The target was an M67 family peptidase from Chloroflexota.

Target sequence: MPGFFFVLERIGLLLLPPKQLFVPRVVLTAVLSHLEQVFPEEGCGFLAGTGERVSHWFAVENVLHSQTVYEMHPEEQLRAMLAVEEAGLQMLAVFHSHPFGPARPSPTDIAQAYYPEWAQVIVALRPFPPQVHCFTIVNKQSREIPIITV

Starting minibinder sequence: DREERKKLIKILKDRFKEIEEELKRYLKKKKKNKKYKEFVKLVKLLMKKIRRIIKAGEDNPDADDETFLKYVRAMLQYIHVLEAFLKFFAAQ

Folding the sequences together gives this model.
Amino acid sequence: MPGFFFVLERIGLLLLPPKQLFVPRVVLTAVLSHLEQVFPEEGCGFLAGTGERVSHWFAVENVLHSQTVYEMHPEEQLRAMLAVEEAGLQMLAVFHSHPFGPARPSPTDIAQAYYPEWAQVIVALRPFPPQVHCFTIVNKQSREIPIITV
Amino acid sequence: DREERKKLIKILKDRFKEIEEELKRYLKKKKKNKKYKEFVKLVKLLMKKIRRIIKAGEDNPDADDETFLKYVRAMLQYIHVLEAFLKFFAAQ
Repeated sequence: MPGFFFVLERIGLLLLPPKQLFVPRVVLTAVLSHLEQVFPEEGCGFLAGTGERVSHWFAVENVLHSQTVYEMHPEEQLRAMLAVEEAGLQMLAVFHSHPFGPARPSPTDIAQAYYPEWAQVIVALRPFPPQVHCFTIVNKQSREIPIITV
Repeated sequence: DREERKKLIKILKDRFKEIEEELKRYLKKKKKNKKYKEFVKLVKLLMKKIRRIIKAGEDNPDADDETFLKYVRAMLQYIHVLEAFLKFFAAQ
């Protein structure tokens, strides 16, 4: 289906990706706790809020139960997306862990960035302390953006 | 451009129809299973949302770029989730 990738490319050219992300400390702590609980598997989930400011987070099961790749459970993914929509919020980011790093997008993460308007928060859990970095991935090109704890 | 907009929507609509047909077969098989009752309900809700978004895009050919982008983005996001359901059912 080469036409579907054409749509992704056209969307990438029209999007204004976020310039930064503000994450409350309590949310970041909860996200890190979730990712640690499923270590050494990759953990994942969503961040939602308004503008560039996160206010909500959602844990999502990685159905692959893999240390190196993830796929979100589709029911949990849909329920999170519907909850964000119902609350009048915006989905701002997906997050996932790289249990042993690095805290940057893999080739797979770049190839599978189907939501170019969302930020990608990537957490390396080892070596201690955890490293948290944020990126935008548009038209298969990644760029790091600030993630600011508030 | 109107023609590019129509092309984008048609690509997404065609992809949705392919997934919808395959999923309906799985939904018929899982319909009577209490374990999957909530999944089936969610998938039907998702298909309905996608149909409504496609129609909105088709009915608003002169929408500004921001509104058109909103329609296409929603189509992509929800069609991708529908694909995730298809993979999930196929693995069962």

All structures and binding effects described here were computed, not measured.

The first variant combined p.Leu8Met and p.Phe88Asp. Binder Leu8, in helix 1, lay against target Phe6, Val7 and Arg10, while binder Phe88, in helix 3, covered target His73 and Pro74. The predicted grip loosened sharply, and the starting design remained the incumbent. No reliable bound structure emerged. Trading an aromatic ring for a charge looked the harsher change, but either replacement could have been responsible.

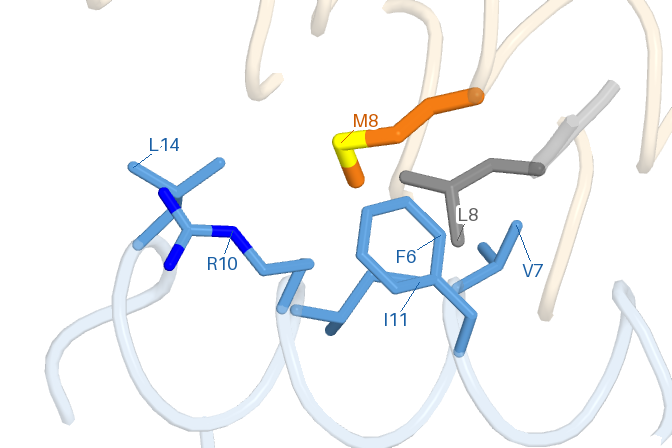
The p.Leu8Met site, with the old side chain gray, the new one orange, and target residues including Phe6, Val7 and Arg10 blue. Dashes in these pictures mark polar contacts in a single prediction; only those that persist from model to model count as bonds in the text.

Next came p.Glu4Leu with p.Ala84Asp. Binder Glu4, in helix 1, formed a salt bridge with target Arg10, and binder Ala84, in helix 3, touched target Pro74. This variant was predicted to underperform the incumbent badly. It could not be placed with confidence, perhaps because it both removed a charge pair and pushed a carboxylate against a nonpolar ring.

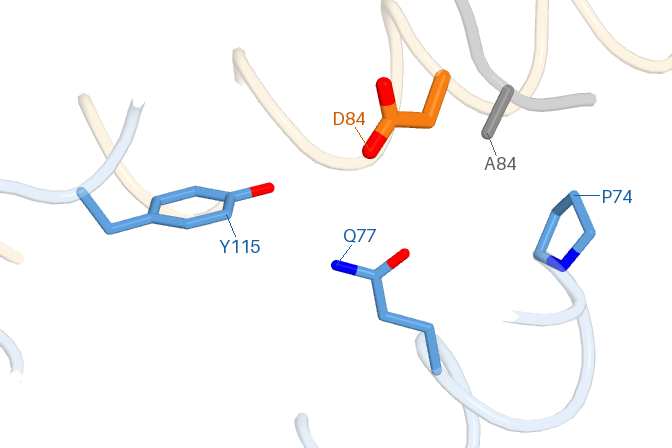
Replacement p.Ala84Asp beside target Pro74, Gln77 and Tyr115.

Replacements p.His80Val and p.Val81Gln altered neighbors in helix 3. The histidine touched target Tyr114 and hydrogen-bonded to Tyr115, while the valine nestled among target Gln77, Leu78 and Met81. With both applied, binding was expected to weaken greatly. The complex was uncertain, though a lost hydrogen bond and a buried polar amide were plausible causes.

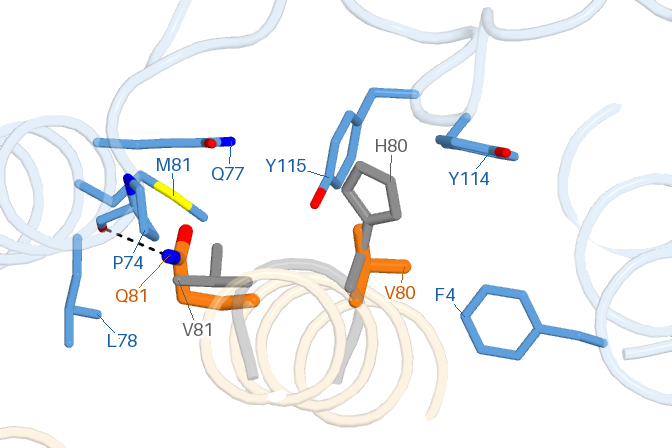
Replacements p.His80Val and p.Val81Gln near target Leu78, Met81, Tyr114 and Tyr115.

On its own, p.Ala84Ile enlarged the binder's methyl group facing target Pro74. The modelled hold was much weaker. Isoleucine still reached the proline, but binder Tyr78, Val81 and Phe88 lost contact with target Leu78, Gln77 and His73, respectively, suggesting that its bulk disturbed the surrounding fit.

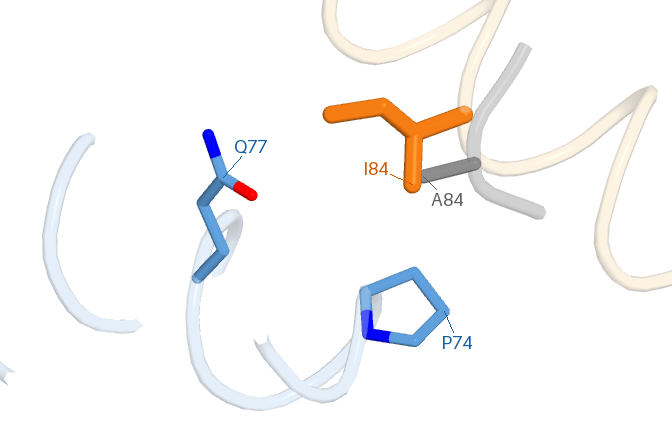
Replacement p.Ala84Ile beside target Pro74 and Gln77.

With p.Ala84Phe, the same alanine beside target Pro74 became aromatic. The prediction was a large regression from the incumbent, with no dependable bound structure. Aspartate, isoleucine and phenylalanine are all larger than alanine, so space was probably the constraint.

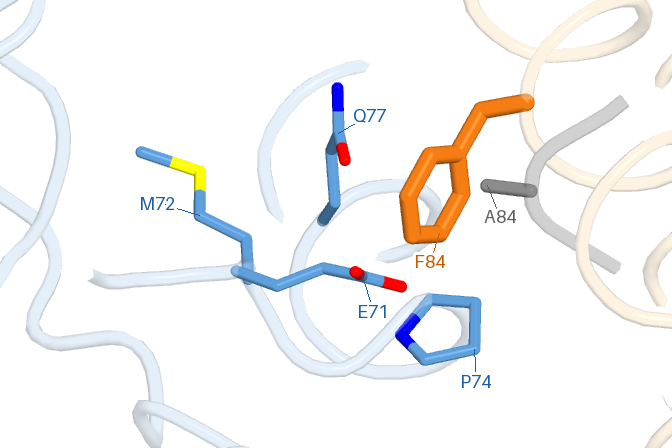
Replacement p.Ala84Phe among target Glu71, Met72, Pro74 and Gln77.

Another variant paired p.Glu38Ser with p.Ala74Lys. Binder Glu38, in helix 2, made a salt bridge with target Arg79, whereas binder Ala74, in helix 3, had no consistent partner. The pair was predicted to make the design bind better, and both replacements were carried forward. Binder Ser38 made no steady contact, while Lys74 took over from binder Lys49 in pairing with target Glu85. That bridge may have been better placed, although neither replacement was tested alone.

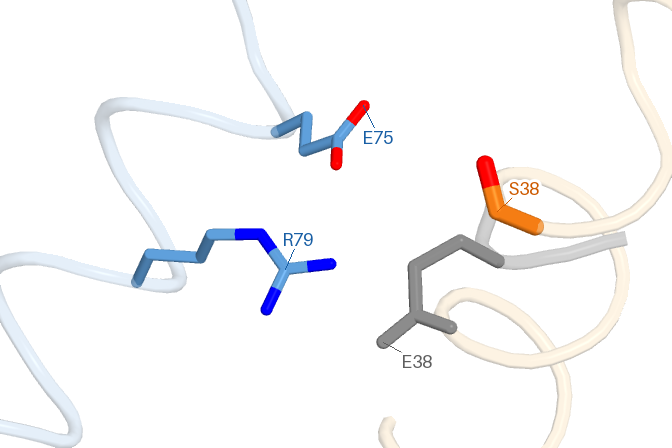
Replacement p.Glu38Ser near target Glu75 and Arg79.

On this new incumbent, p.Leu46Ile reshaped a helix 2 side chain resting on target Leu78. The computed grip loosened greatly. Isoleucine touched both Leu78 and Leu82 of the target, but binder helix 1 lost contacts with target Gly3, Phe6 and Arg10. Branching closer to the backbone may have shifted how the helices sat.

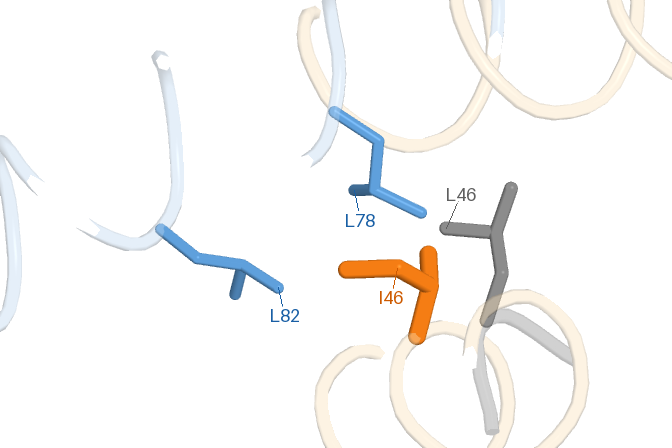
Replacement p.Leu46Ile against target Leu78 and Leu82.

Replacement p.Glu4Pro changed the binder glutamate paired with target Arg10. The variant underperformed the incumbent in the prediction. Proline found no lasting partner, and binder Leu8 slipped off target Phe6 and Arg10, suggesting that the salt bridge had helped anchor helix 1.

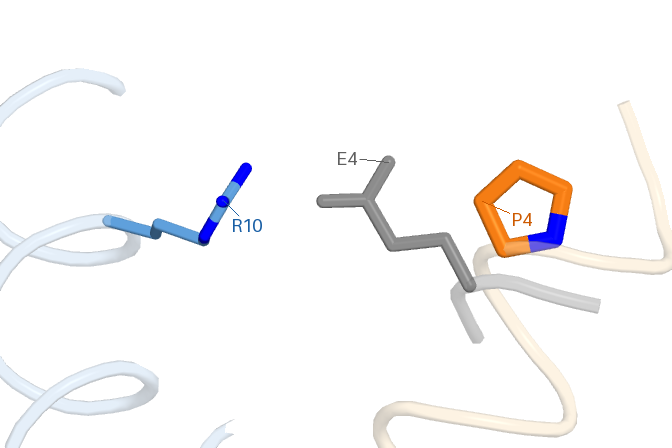
Replacement p.Glu4Pro near target Arg10.

Then p.Leu42Ser was combined with p.His80Asp. The helix 2 leucine lay across target Glu75, Leu78 and Arg79, and the histidine met target Tyr114 and Tyr115. With both applied, binding was expected to stay about the same, and the incumbent was kept. Serine hydrogen-bonded to target Glu75, while aspartate bonded to target Tyr115 and touched Phe4. New polar contacts may have offset the lost packing.

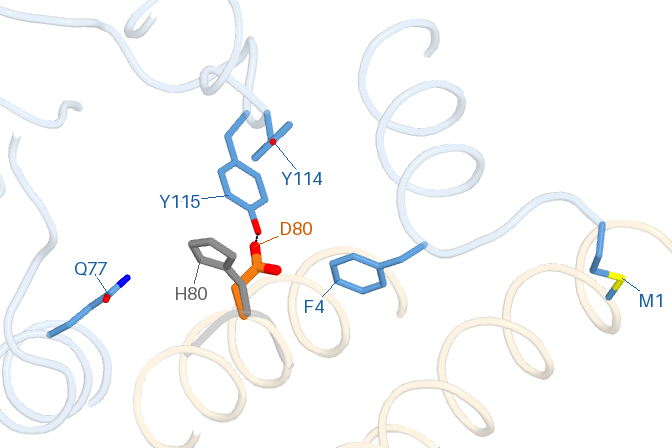
Replacement p.His80Asp near target Phe4, Tyr114 and Tyr115.

The following variant carried p.His80Asp alone, again changing the histidine beside target Tyr114 and Tyr115. Its predicted hold was weaker. Aspartate kept the hydrogen bond to target Tyr115 but no longer reached Tyr114, so the histidine ring probably contributed useful packing. The comparison also suggested that binder Ser42 had compensated in the previous variant.

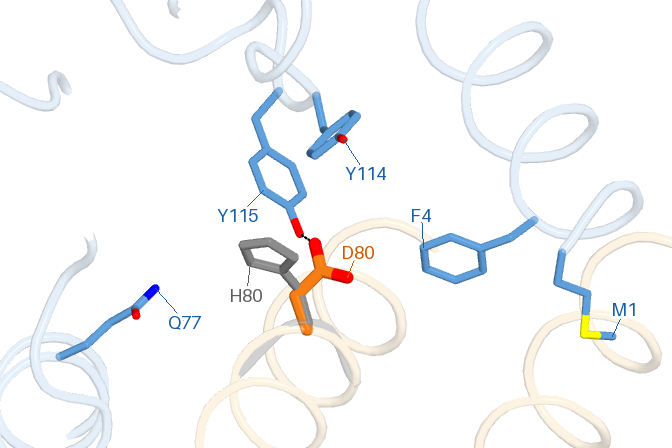
Replacement p.His80Asp among target Met1, Phe4, Gln77, Tyr114 and Tyr115.

With p.Phe88Thr, a small polar side chain replaced the binder ring resting on target Pro74. The computed result was a steep regression, and the binder could not be reliably positioned. Together with the earlier aspartate variant, this pointed to a need for a broad nonpolar surface here.

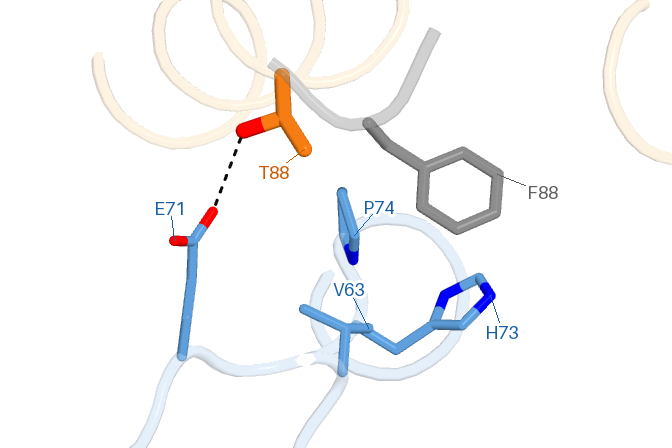
Replacement p.Phe88Thr near target Glu71, His73 and Pro74.

Replacement p.Glu4Lys reversed the binder charge that paired with target Arg10. The modelled grip loosened. Lysine made no stable contact, and binder Leu8 again left target Phe6 and Arg10. Repulsion was possible, but the similar result with proline made the missing salt bridge the simpler explanation.

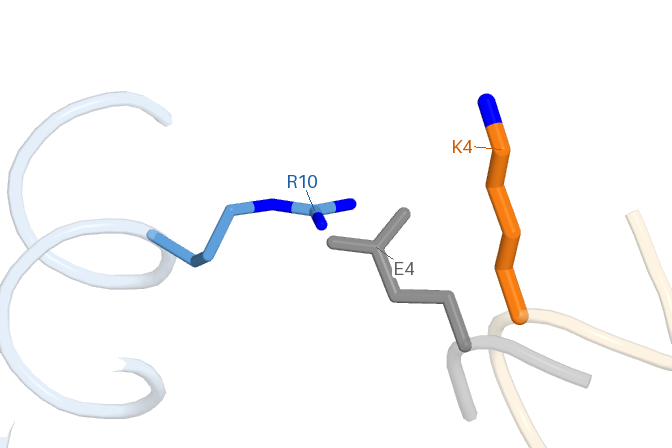
Replacement p.Glu4Lys near target Arg10.

Two binder aromatics changed in p.Phe39Tyr and p.Phe85Val. The first, in helix 2, touched target His73 and Glu75, and the second, in helix 3, spanned target Pro74, Glu75 and Leu78. The variant was predicted to fall far short of the incumbent. Tyrosine settled against target Pro74 and Glu75, while valine only grazed Pro74. Losing the helix 3 ring probably left a gap, though the tyrosine could have shared the blame.

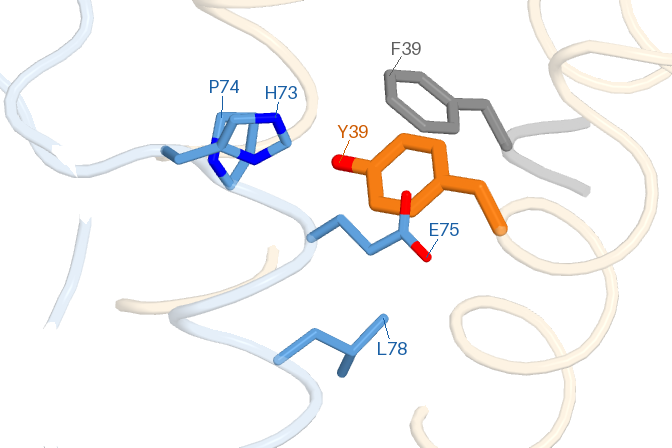
Replacement p.Phe39Tyr beside target His73, Pro74, Glu75 and Leu78.

Replacements p.Leu12Met and p.Leu76Lys came together. Both leucines, in binder helices 1 and 3, touched target Phe4 and Val7, and the latter also reached target Leu8 and Ile11. The variant was predicted to underperform the incumbent. Methionine retained only target Phe4. Lysine kept target Leu8, hydrogen-bonded to the target's Tyr114 backbone and paired with its Glu117. These polar gains apparently did not repay the lost hydrophobic packing.

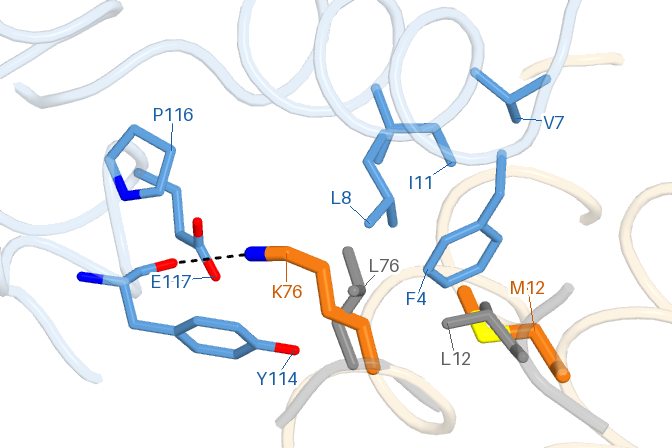
Replacements p.Leu12Met and p.Leu76Lys near target Phe4, Val7, Leu8, Tyr114 and Glu117.

Next, p.Leu46Val and p.Glu83Asp shortened the binder's helix 2 contact with target Leu78 and its helix 3 contact with target Met1. With both applied, binding was expected to weaken markedly. Aspartate lost hold of Met1, while valine touched target Leu78 and Leu82, as isoleucine had. That resemblance again implicated branching near the backbone, without clearing the aspartate.

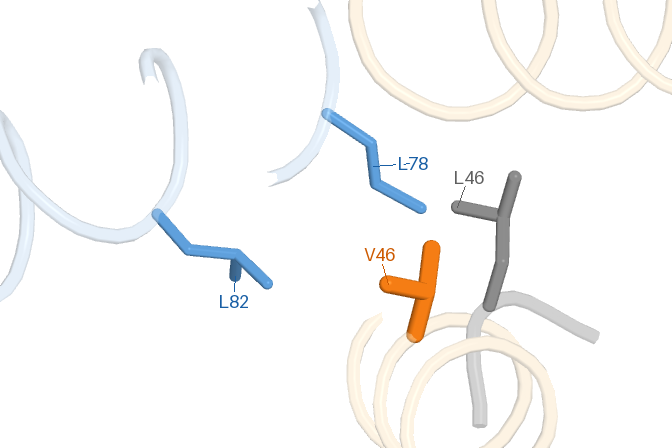
Replacement p.Leu46Val against target Leu78 and Leu82.

Replacement p.Ile19Leu altered a helix 1 residue with no regular target contact. The predicted hold was stronger, and this variant became the incumbent. Leucine also stayed off the target, but binder Lys49 regained its bridge to target Glu85, and binder Phe88 returned to target His73. No direct contact explained the gain, though leucine's greater preference for helices may have helped.

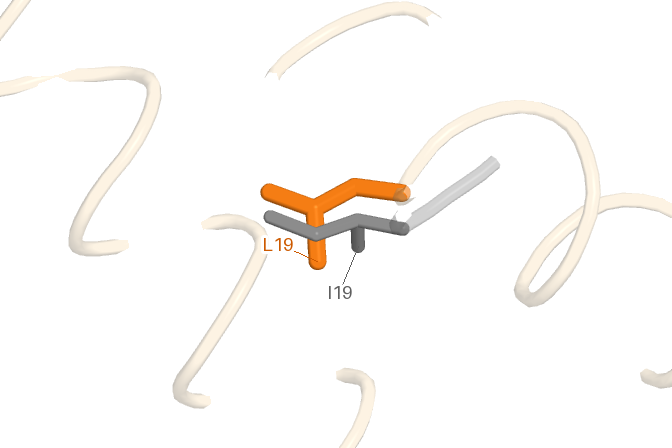
Replacement p.Ile19Leu, with no target residue close enough to draw.

In helix 3, p.Arg73Val replaced an arginine lying against target Leu15 and Glu117. The prediction was an improvement on the incumbent, and the replacement was kept. Valine touched only Glu117, so the contacts offered no clear explanation. A compact side chain may have been cheaper to immobilize than a long, flexible one.

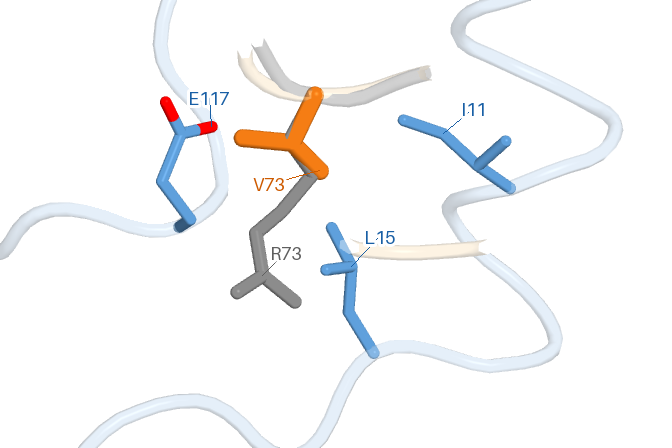
Replacement p.Arg73Val near target Ile11, Leu15 and Glu117.

The best design overall carried p.Ile19Leu, p.Glu38Ser, p.Arg73Val and p.Ala74Lys. It had a confidently modelled interface and was predicted to bind far better than the starting design.

Final sequence: DREERKKLIKILKDRFKELEEELKRYLKKKKKNKKYKSFVKLVKLLMKKIRRIIKAGEDNPDADDETFLKYVVKMLQYIHVLEAFLKFFAAQ

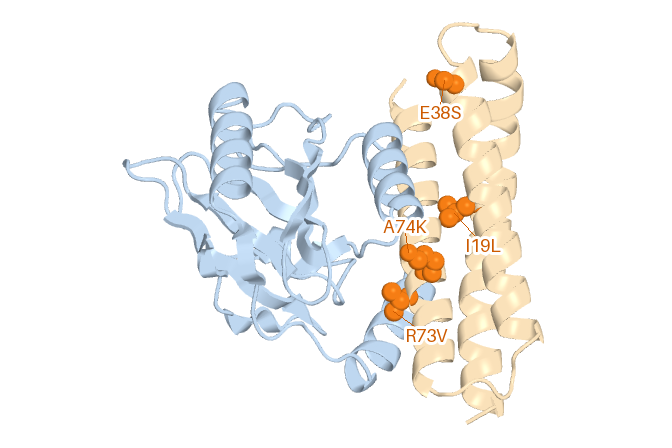
The final complex, with the target pale blue, the binder pale orange, and side chains differing from the start as orange spheres.

The predictions favored nonpolar coverage of two target patches. Binder Leu8, Ile11, Leu12 and Leu76 covered the target helix bearing Phe4, Phe6 and Val7. Binder Leu46, Val81, Phe85 and Phe88 covered the region around target Pro74 and Leu78, with leucine preferred at position 46 and aromatic rings at 88 and probably 85. Around these patches, they favored an acidic residue at binder position 4 for target Arg10, and histidine at 80 for target Tyr114 and Tyr115.

They disfavored enlarging binder Ala84, branching near the backbone at 46, shrinking Phe88 and, less certainly, putting polar side chains at 76 or 81. The predicted gains came from outside the hydrophobic anchors: leucine at binder position 19, valine at 73, and serine at 38 together with lysine at 74, although that lysine's salt bridge was not a steady feature of the final complex.